Q: How does a small protein grip a surface that mixes oily side chains with amides and acidic groups, when covering a polar group costs it its bonds to water? The target is a 5'-deoxynucleotidase from Nostocales, possibly a single domain of it, and the binder is an 82-residue minibinder.

Target: MHTKAALPITLLNGKQTLPIIEAYFEFNHLKHLYRQGWLNHGIQPKSCESVAEHSFCVALLALFLADEYHLELDTTKVIRMALIHDLGEVYAGDFTPKDAIEKNQKYQLEKQSILQVLNKLPHGLEWIALWEEYEKGESAESQFVHQLDRLEMALQASVYEHLELANLSVFFQSANQALSAQQLKSISRALKDLRD

Starting binder: FVSDTEGVTFLRYKQFAVQVRPTPEGIVLVVNGEKFVLKNLSELRSEFRKQLKERGLKSEKEVNELVDIIVERAQKKLERQQ

This is the structural model for those sequences.
């Protein structure tokens, strides 16, 4: 199962409209993209979160946690970056290891998708630059968002396990290995203790 | 609407949103979010034609024109990567 519904921009059948309406019909599709990793581990489609739901929860974690470490982070940037970090999937779709696509090929397809969605918007170049900063992963803000992305995955896995939908032990190990910020490691440890 | 950015051809026409990224190692075709990893231009031509027809494009003239556009742009990118 590839998506929950069709890519909404194709429903316009080529009609032109205001840039913000077009962008909405584009990024609305994040609501239709499964988080494929859950499907691959036994979560049924009707229970599987979308990329949009994931991105929202990453942004909420960013909002609540970045202020605790804000002395070295631009917290507004962190929250904005979390909100947009998966917009490249709108046209490119969700890539998995089965796709056998190299990292650079994935990046270029997602970059084109980002340009299509954001370039036509007010301040579009600034949004694109923010996404590029996330993808590079070199700034403290981008590294924090990448860690929040992995932590959110483990938190979601815990929700699914408490609902008795699957054994998702690999996601907890994967998240713990990706975390370096001590607060996030502490949360990950507490999360593992809940599995007991 | 057709554009080329970062080695990716993007096309949006009627109910279709298409990305194609050709490299010497292979060609990635994405049609309305569905991905196809292809070996060469011949596979690109046949798969894209199939996808257009399966998704309801009935005009053979339109099918041929879109396929030719995508294949020609992919071929040019492969030639520049030499």
């Amino acid at each position: 199962m590839h998506t929950k519904a069709a890519l909404p921009i194709t429903l316009l059948n080529g009609k032109q409209t205001l840039p913000i309406i077009e962008a909405y019909f584009e990024f609305n599709h994040l609501k239709h993209l499964y988080r494929q990793g859950w499907l691959n581990h036994g979560i049924q489609p009707k229970s599987c979160e979308s990329v949009a739901e994931h991105s929202f929860c990453v942004a909420l974690l960013a909002l609540f946690l970045a202020d605790e470490y804000h002395l070295e982070l631009d917290t507004t940037k962190v929250i904005r970056m979390a909100l947009i970090h998966d917009l490249g999937e709108v046209y490119a779709g969700d890539f998995t290891p089965k796709d056998a696509i190299e990292k650079n090929q994935k990046y270029q397809l997602e970059k084109q998708s980002i340009l299509q969605v954001l370039n036509k918007l007010p301040h579009g170049l600034e949004w694109i630059a923010l996404w590029e900063e996330y993808e590079k992963g070199e700034s403290a803000e981008s590294q924090f968002v990448h860690q929040l992305d992995r932590l959110e995955m483990a938190l979601q896995a815990s929700v699914y396990e408490h609902l008795e939908l699957a054994n998702l032990s690999v996601f907890f190990q994967s998240a713990n290995q990706a975390l370096s910020a001590q607060q996030l490691k502490s949360i990950s440890r507490a999360l593992k203790d809940l599995r007991d | 609407f057709v554009s080329d950015t970062e080695g990716v051809t993007f096309l949006r026409y009627k109910q279709f949103a298409v990305q194609v990224r050709p490299t010497p190692e292979g060609i990635v075709l994405v049609v309305n979010g569905e991905k196809f990893v292809l070996k060469n231009l011949s596979e690109l031509r046949s798969e894209f034609r199939k996808q257009l027809k399966e998704r309801g494009l009935k005009s053979e003239k339109e099918v041929n024109e879109l396929v030719d556009i995508i294949v020609e742009r992919a071929q040019k990118k492969l030639e520049r990567q030499q």

A: It has to match shape while giving covered polar groups new partners. Here the binder's strands lie against target helices and loops around Tyr91, Phe95, Leu109 and Gln112. All structures and outcomes discussed are computed predictions, with no affinity measured. Each variant is compared with the parent sequence, meaning the best design so far.

Q: What happens on changing the binder's phenylalanine 16 to aspartate, in strand 3?

A: The modelled interface deteriorates. Phe16 only grazes the target's Thr10, and the variant has no reliable docked position, so contacts cannot explain the loss. Aspartate is generally a poor strand former, which may matter. The parent sequence stays.

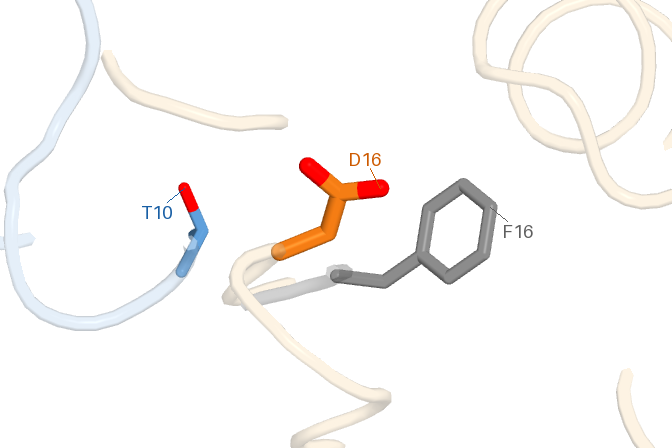
Phenylalanine 16 to aspartate, overlaid on the parent's pose near target Thr10, with the old side chain gray, the new one orange and target residues blue. Dashes in these pictures mark polar contacts in a single prediction; the text counts only contacts that most of the models share.

Q: What about glycine 26 to arginine in strand 4, together with lysine 35 to proline in strand 5?

A: The modelled interface improves greatly, and this becomes the parent sequence. Lys35 lies against the target's Phe95 and hydrogen bonds to the backbone of Asp94. Pro35 gives up that bond but rests on Phe95, Asp99 and Ile101, so a compact nonpolar ring plausibly suits this loop. Arg26 brushes the target's Ala100 and Gln105, where glycine only brushes Gln105. The binder also shifts position, and neither replacement can take the credit alone.

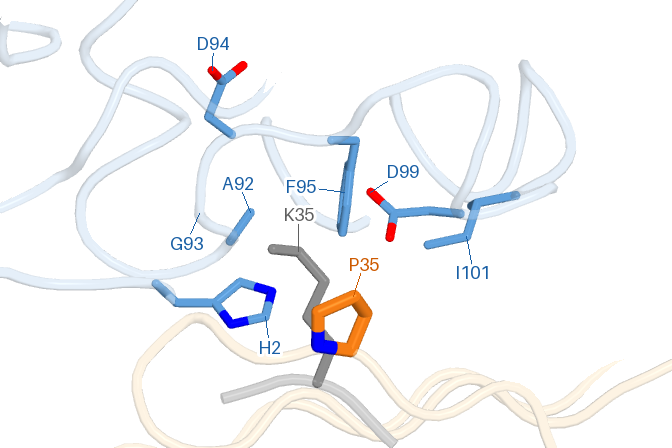
Lysine 35 to proline, with target Asp94, Phe95, Asp99 and Ile101.

Q: And serine 3 to valine in strand 1, with glutamine 19 to leucine in strand 3?

A: With this pair the modelled interface deteriorates, so both are dropped. The binder's Gln19 sits against the target's Tyr91 and Leu109, hydrogen bonding to Gln112 and the Leu109 backbone. Leucine keeps the packing and reaches Ala92, but can make neither bond. Val3 gains only faint contact with the target's Gln112 and Gln116. The lost bonds are a likely cause, though the pair does not isolate it.

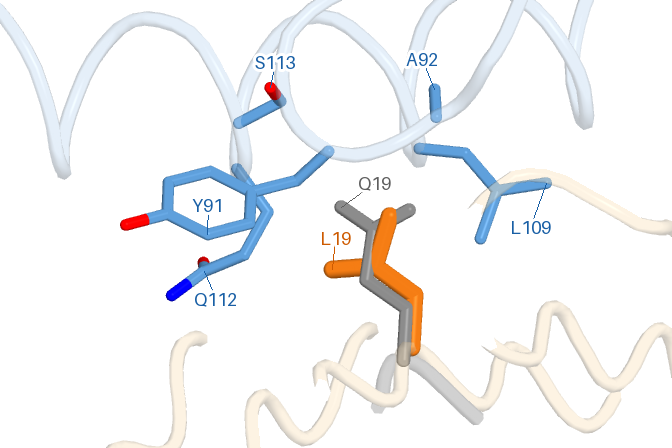
Glutamine 19 to leucine, with target Tyr91, Ala92, Leu109 and Gln112.

Q: How does glutamine 19 to glutamate fare on its own?

A: The modelled interface deteriorates sharply, and Gln19 stays. Glutamate still packs against the target's Tyr91 and Leu109 and finds a hydrogen bond to the Ser113 backbone, but both original bonds disappear. An amide can donate a hydrogen to a backbone carbonyl, whereas a carboxylate cannot, and partly burying a charge is costly. The spot seems to need glutamine's chemistry as well as its shape.

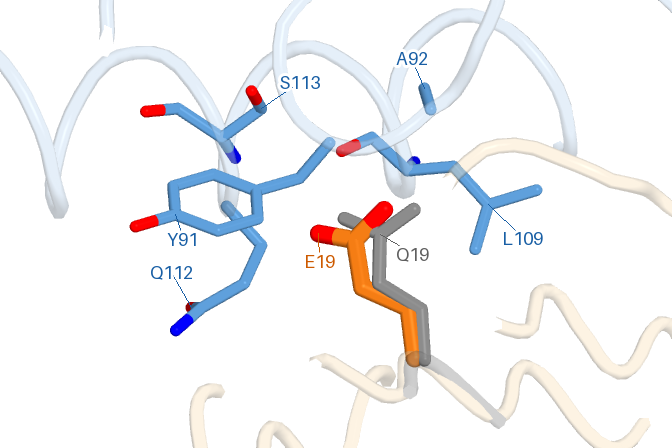
Glutamine 19 to glutamate, with target Tyr91, Leu109, Gln112 and Ser113.

Q: What follows from glutamate 6 to methionine in a binder loop, plus arginine 12 to glutamine in strand 2?

A: A large deterioration of the modelled interface, so neither is kept. Arg12 forms salt bridges with the target's Glu22 and Glu26, hydrogen bonds to Tyr91 and leans on Ile9. Shorter, neutral glutamine hardly reaches that patch. Met6 trades a salt bridge with the target's Lys111 for packing on Gln108. Both replacements remove charge pairing, so the blame cannot be divided.

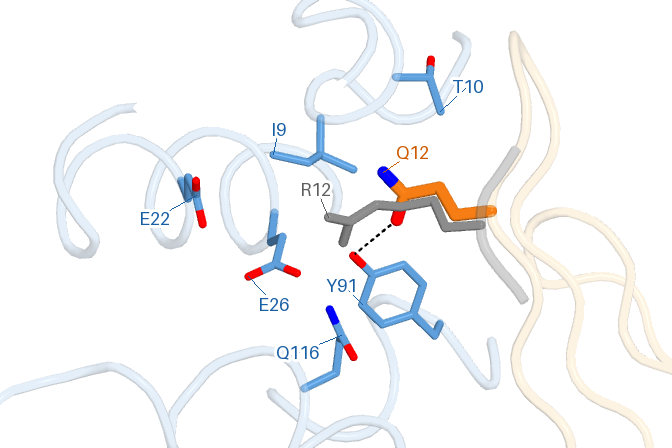
Arginine 12 to glutamine, with target Ile9, Glu22, Glu26 and Tyr91.

Q: Take arginine 21 to asparagine, in strand 3.

A: The modelled interface improves, and Asn21 joins the parent sequence. Both residues hydrogen bond to the target's Gln105 through side chain and backbone, but asparagine packs on Leu109 in place of Gln108. The binder's Thr5, Thr23 and Arg26 gain contact with the target's Gln112, Gln105 and Glu102 respectively, while binder Glu6 leaves Lys111. The shorter side chain may let the sheet settle against the helix.

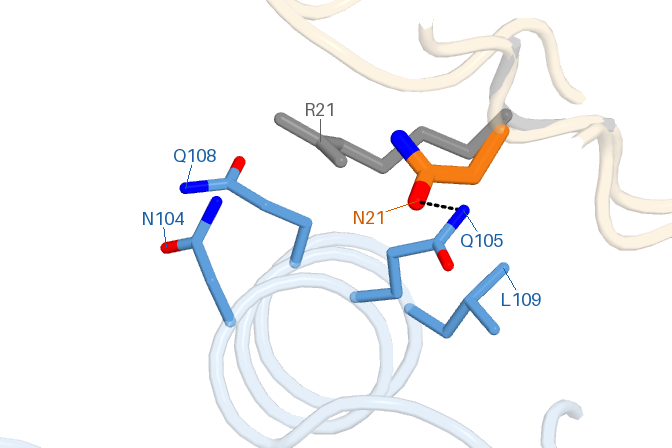
Arginine 21 to asparagine, with target Gln105, Gln108 and Leu109.

Q: What of phenylalanine 10 to proline in strand 2, alongside valine 37 to phenylalanine in strand 5?

A: Here the modelled interface deteriorates badly, and the parent sequence stands. Pro10 touches the same target residues as Phe10, namely Tyr91, Gln112 and Gln116, but the binder's Val8 loses Gln108 and Leu109. Phe37 rests on the target's Asp99, which valine only skims. Proline lacks both an aromatic face and the backbone NH used in strand pairing, although either replacement could be responsible.

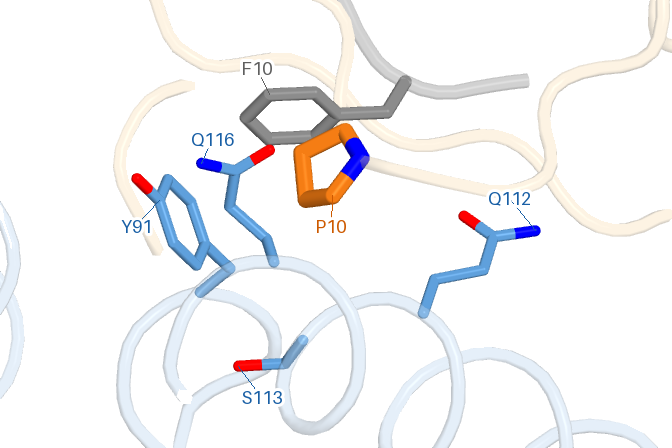
Phenylalanine 10 to proline, with target Tyr91, Gln112 and Gln116.

Q: What does asparagine 21 to glutamine do?

A: The modelled interface deteriorates, leaving Asn21 in place. Glutamine keeps the side-chain hydrogen bond to the target's Gln105 and the packing on Gln105 and Leu109, but the bond from the binder's backbone is lost. Length alone cannot explain that, since the longer arginine makes both bonds. Asparagine apparently offers the best geometry of the three.

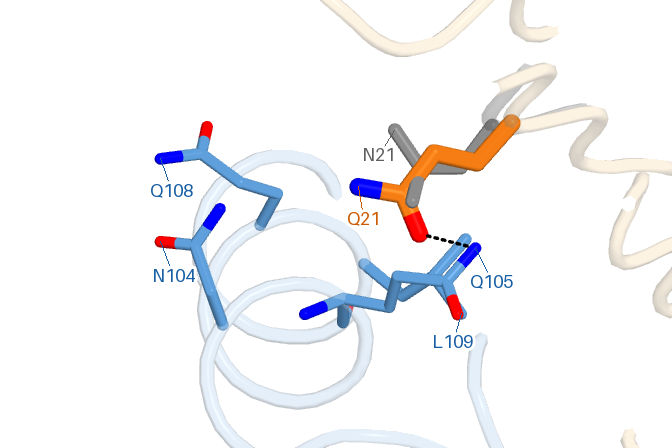
Asparagine 21 to glutamine, with target Gln105 and Leu109.

Q: And phenylalanine 10 to tyrosine?

A: The result is a deterioration of the modelled interface, so Phe10 remains. Tyrosine keeps the ring's contacts and adds a hydrogen bond to the target's Tyr91. Elsewhere, the binder's Arg26 loses its salt bridge with target Glu102, binder Glu25 comes near that same acid, and binder Val30 leaves Ala92. Accommodating the hydroxyl may nudge the whole sheet, costing more than the new bond earns.

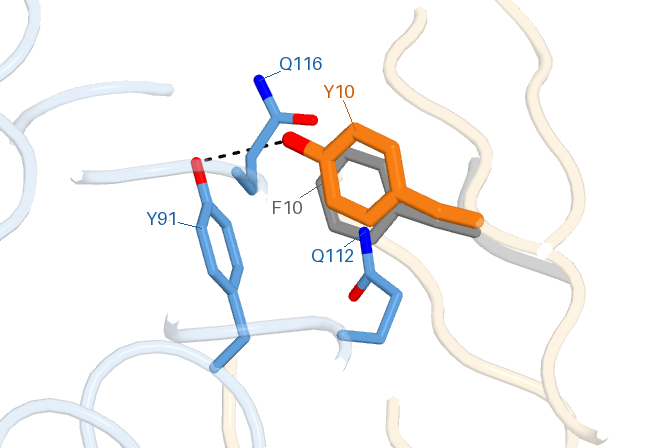
Phenylalanine 10 to tyrosine, with target Tyr91, Gln112 and Gln116.

Q: How about proline 35 to glutamate?

A: The modelled interface deteriorates steeply, and proline is retained. Glu35 still touches the target's Phe95 but loses Ile101 and brings a negative charge close to Asp99. Repulsion and poorer nonpolar packing probably both contribute. This shows that the position matters, without settling how much proline contributes to the earlier paired gain.

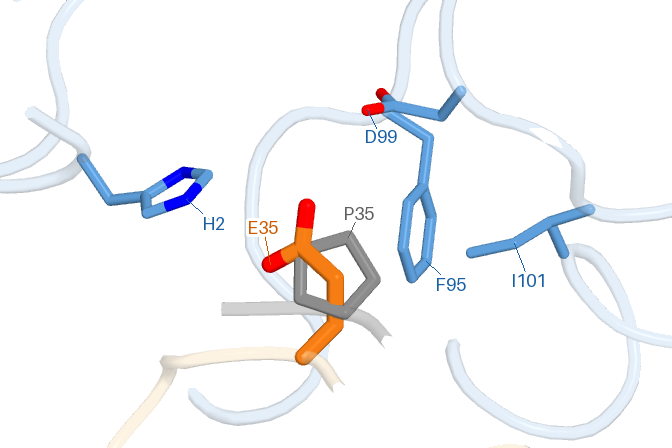
Proline 35 to glutamate, with target Phe95, Asp99 and Ile101.

Q: Consider alanine 17 to leucine, in strand 3.

A: The modelled interface is essentially unchanged, so the parent sequence keeps alanine. Ala17 touches the target's Tyr91, and leucine extends to Leu7, Ile9 and Thr10 too. However, the binder's Arg12 loses its salt bridges to target Glu22 and Glu26. The added nonpolar contact and the lost charge pairing may roughly cancel.

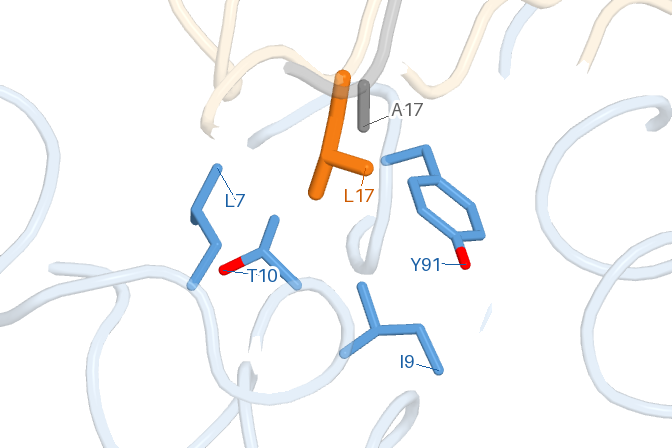
Alanine 17 to leucine, with target Leu7, Ile9, Thr10 and Tyr91.

Q: What comes of phenylalanine 10 to leucine with glutamine 19 to arginine?

A: The modelled interface deteriorates severely, and both are discarded. The original residues each contact the target's Tyr91 and Gln112, while the variant has no trustworthy placement from which to read new contacts. Removing an aromatic ring while putting a long cation in the amide's place could disrupt this shared patch, but the effects cannot be separated.

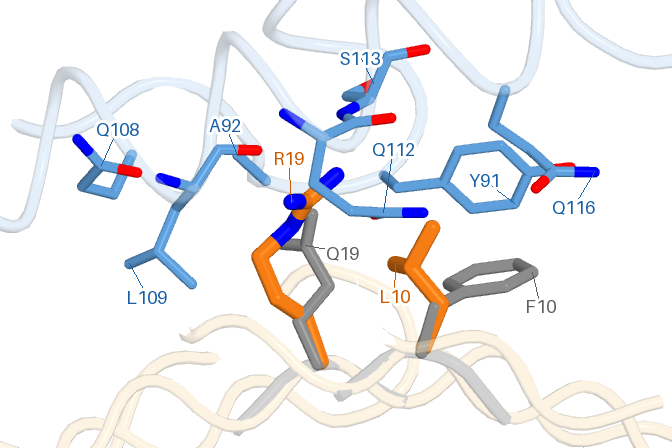
Phenylalanine 10 to leucine and glutamine 19 to arginine, overlaid on the parent's pose, with target Tyr91, Leu109, Gln112 and Gln116.

Q: And valine 30 to phenylalanine, in strand 4?

A: By a wide margin, the modelled interface deteriorates, so valine stays. Val30 packs against the target's Ala92 and Leu109, and the ring adds Phe95. Yet two salt bridges break: binder Arg12 with target Glu26, and binder Arg26 with target Glu102. Their loss on opposite sides of the site suggests that the extra bulk shifts how the sheet sits.

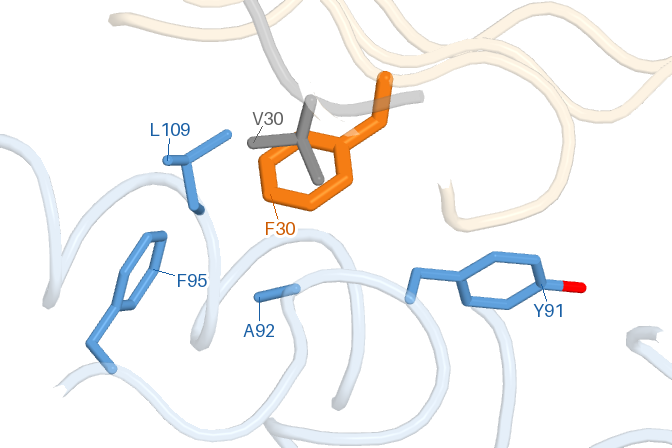
Valine 30 to phenylalanine, with target Ala92, Phe95 and Leu109.

Q: What happens with phenylalanine 10 to arginine?

A: The modelled interface deteriorates heavily, and the parent sequence is unchanged. Arginine hydrogen bonds to the target's Gln116 but gives up the ring's packing on Tyr91, Gln112 and Gln116. The binder's Gln19 also loses its bond to Gln112, and Arg12 its salt bridge with target Glu26. Together with the other variants here, this suggests that a plain aromatic ring fits best and helps hold its neighbours in position.

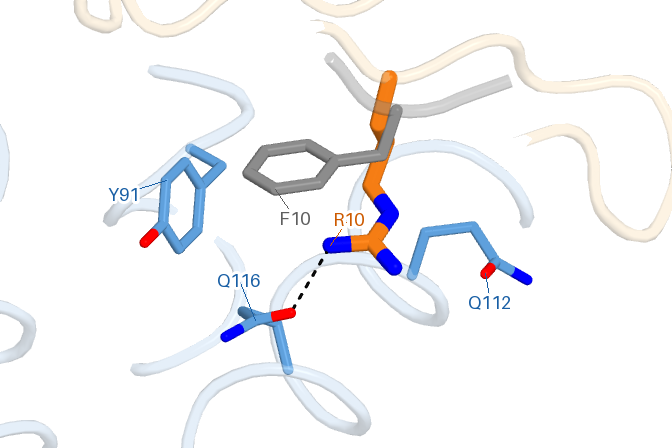
Phenylalanine 10 to arginine, with target Tyr91, Gln112 and Gln116.

Q: What about glycine 33 to glutamine, in the loop between strands 4 and 5?

A: The modelled interface improves, and this becomes the parent sequence. Glycine makes only glancing contact with the target. Glutamine packs against the target's His29, Leu33, Val90, Tyr91 and Gly93, and hydrogen bonds to His29 and the backbones of Val90 and Tyr91. It appears to fill vacant space while satisfying the polar groups it covers.

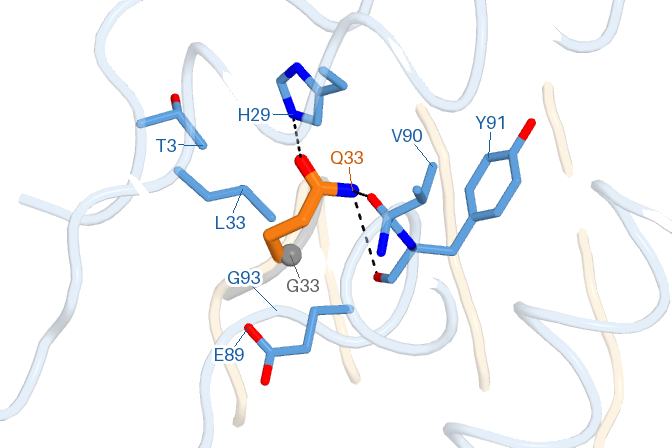
Glycine 33 to glutamine, with target His29, Leu33, Val90, Tyr91 and Gly93.

Q: Which design is best overall?

A: That last variant, which carries arginine 21 to asparagine, glycine 26 to arginine, glycine 33 to glutamine and lysine 35 to proline. Its modelled interface improves greatly on the starting design's and is predicted with confidence.

Final binder: FVSDTEGVTFLRYKQFAVQVNPTPERIVLVVNQEPFVLKNLSELRSEFRKQLKERGLKSEKEVNELVDIIVERAQKKLERQQ

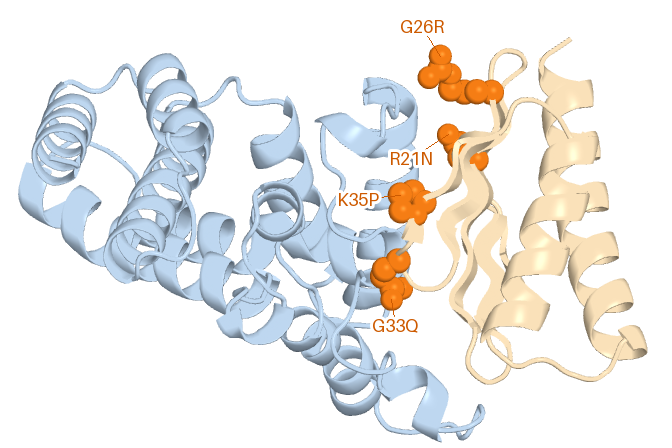
The final complex, with the target pale blue, the binder pale orange and side chains that differ from the start as orange spheres.

Q: So what does this target want from a binder?

A: The predictions favor a plain aromatic ring at binder position 10 against the target's Tyr91, and compact nonpolar residues at 30 and 35 against Ala92, Leu109, Phe95 and Ile101. They favor well-placed neutral amides: Gln19 for the target's Gln112 and Leu109 backbone, Asn21 for Gln105, and Gln33 for His29 and the Val90 and Tyr91 backbones. Arginines at binder positions 12 and 26 pair with the target's flanking glutamates, though neither is tested alone.

The predictions disfavor acids at binder positions 16, 19 and 35, polar substitutes for Phe10, and a bulky ring at 30. Added contact seems to help only when the existing hydrogen bonds and salt bridges largely survive it.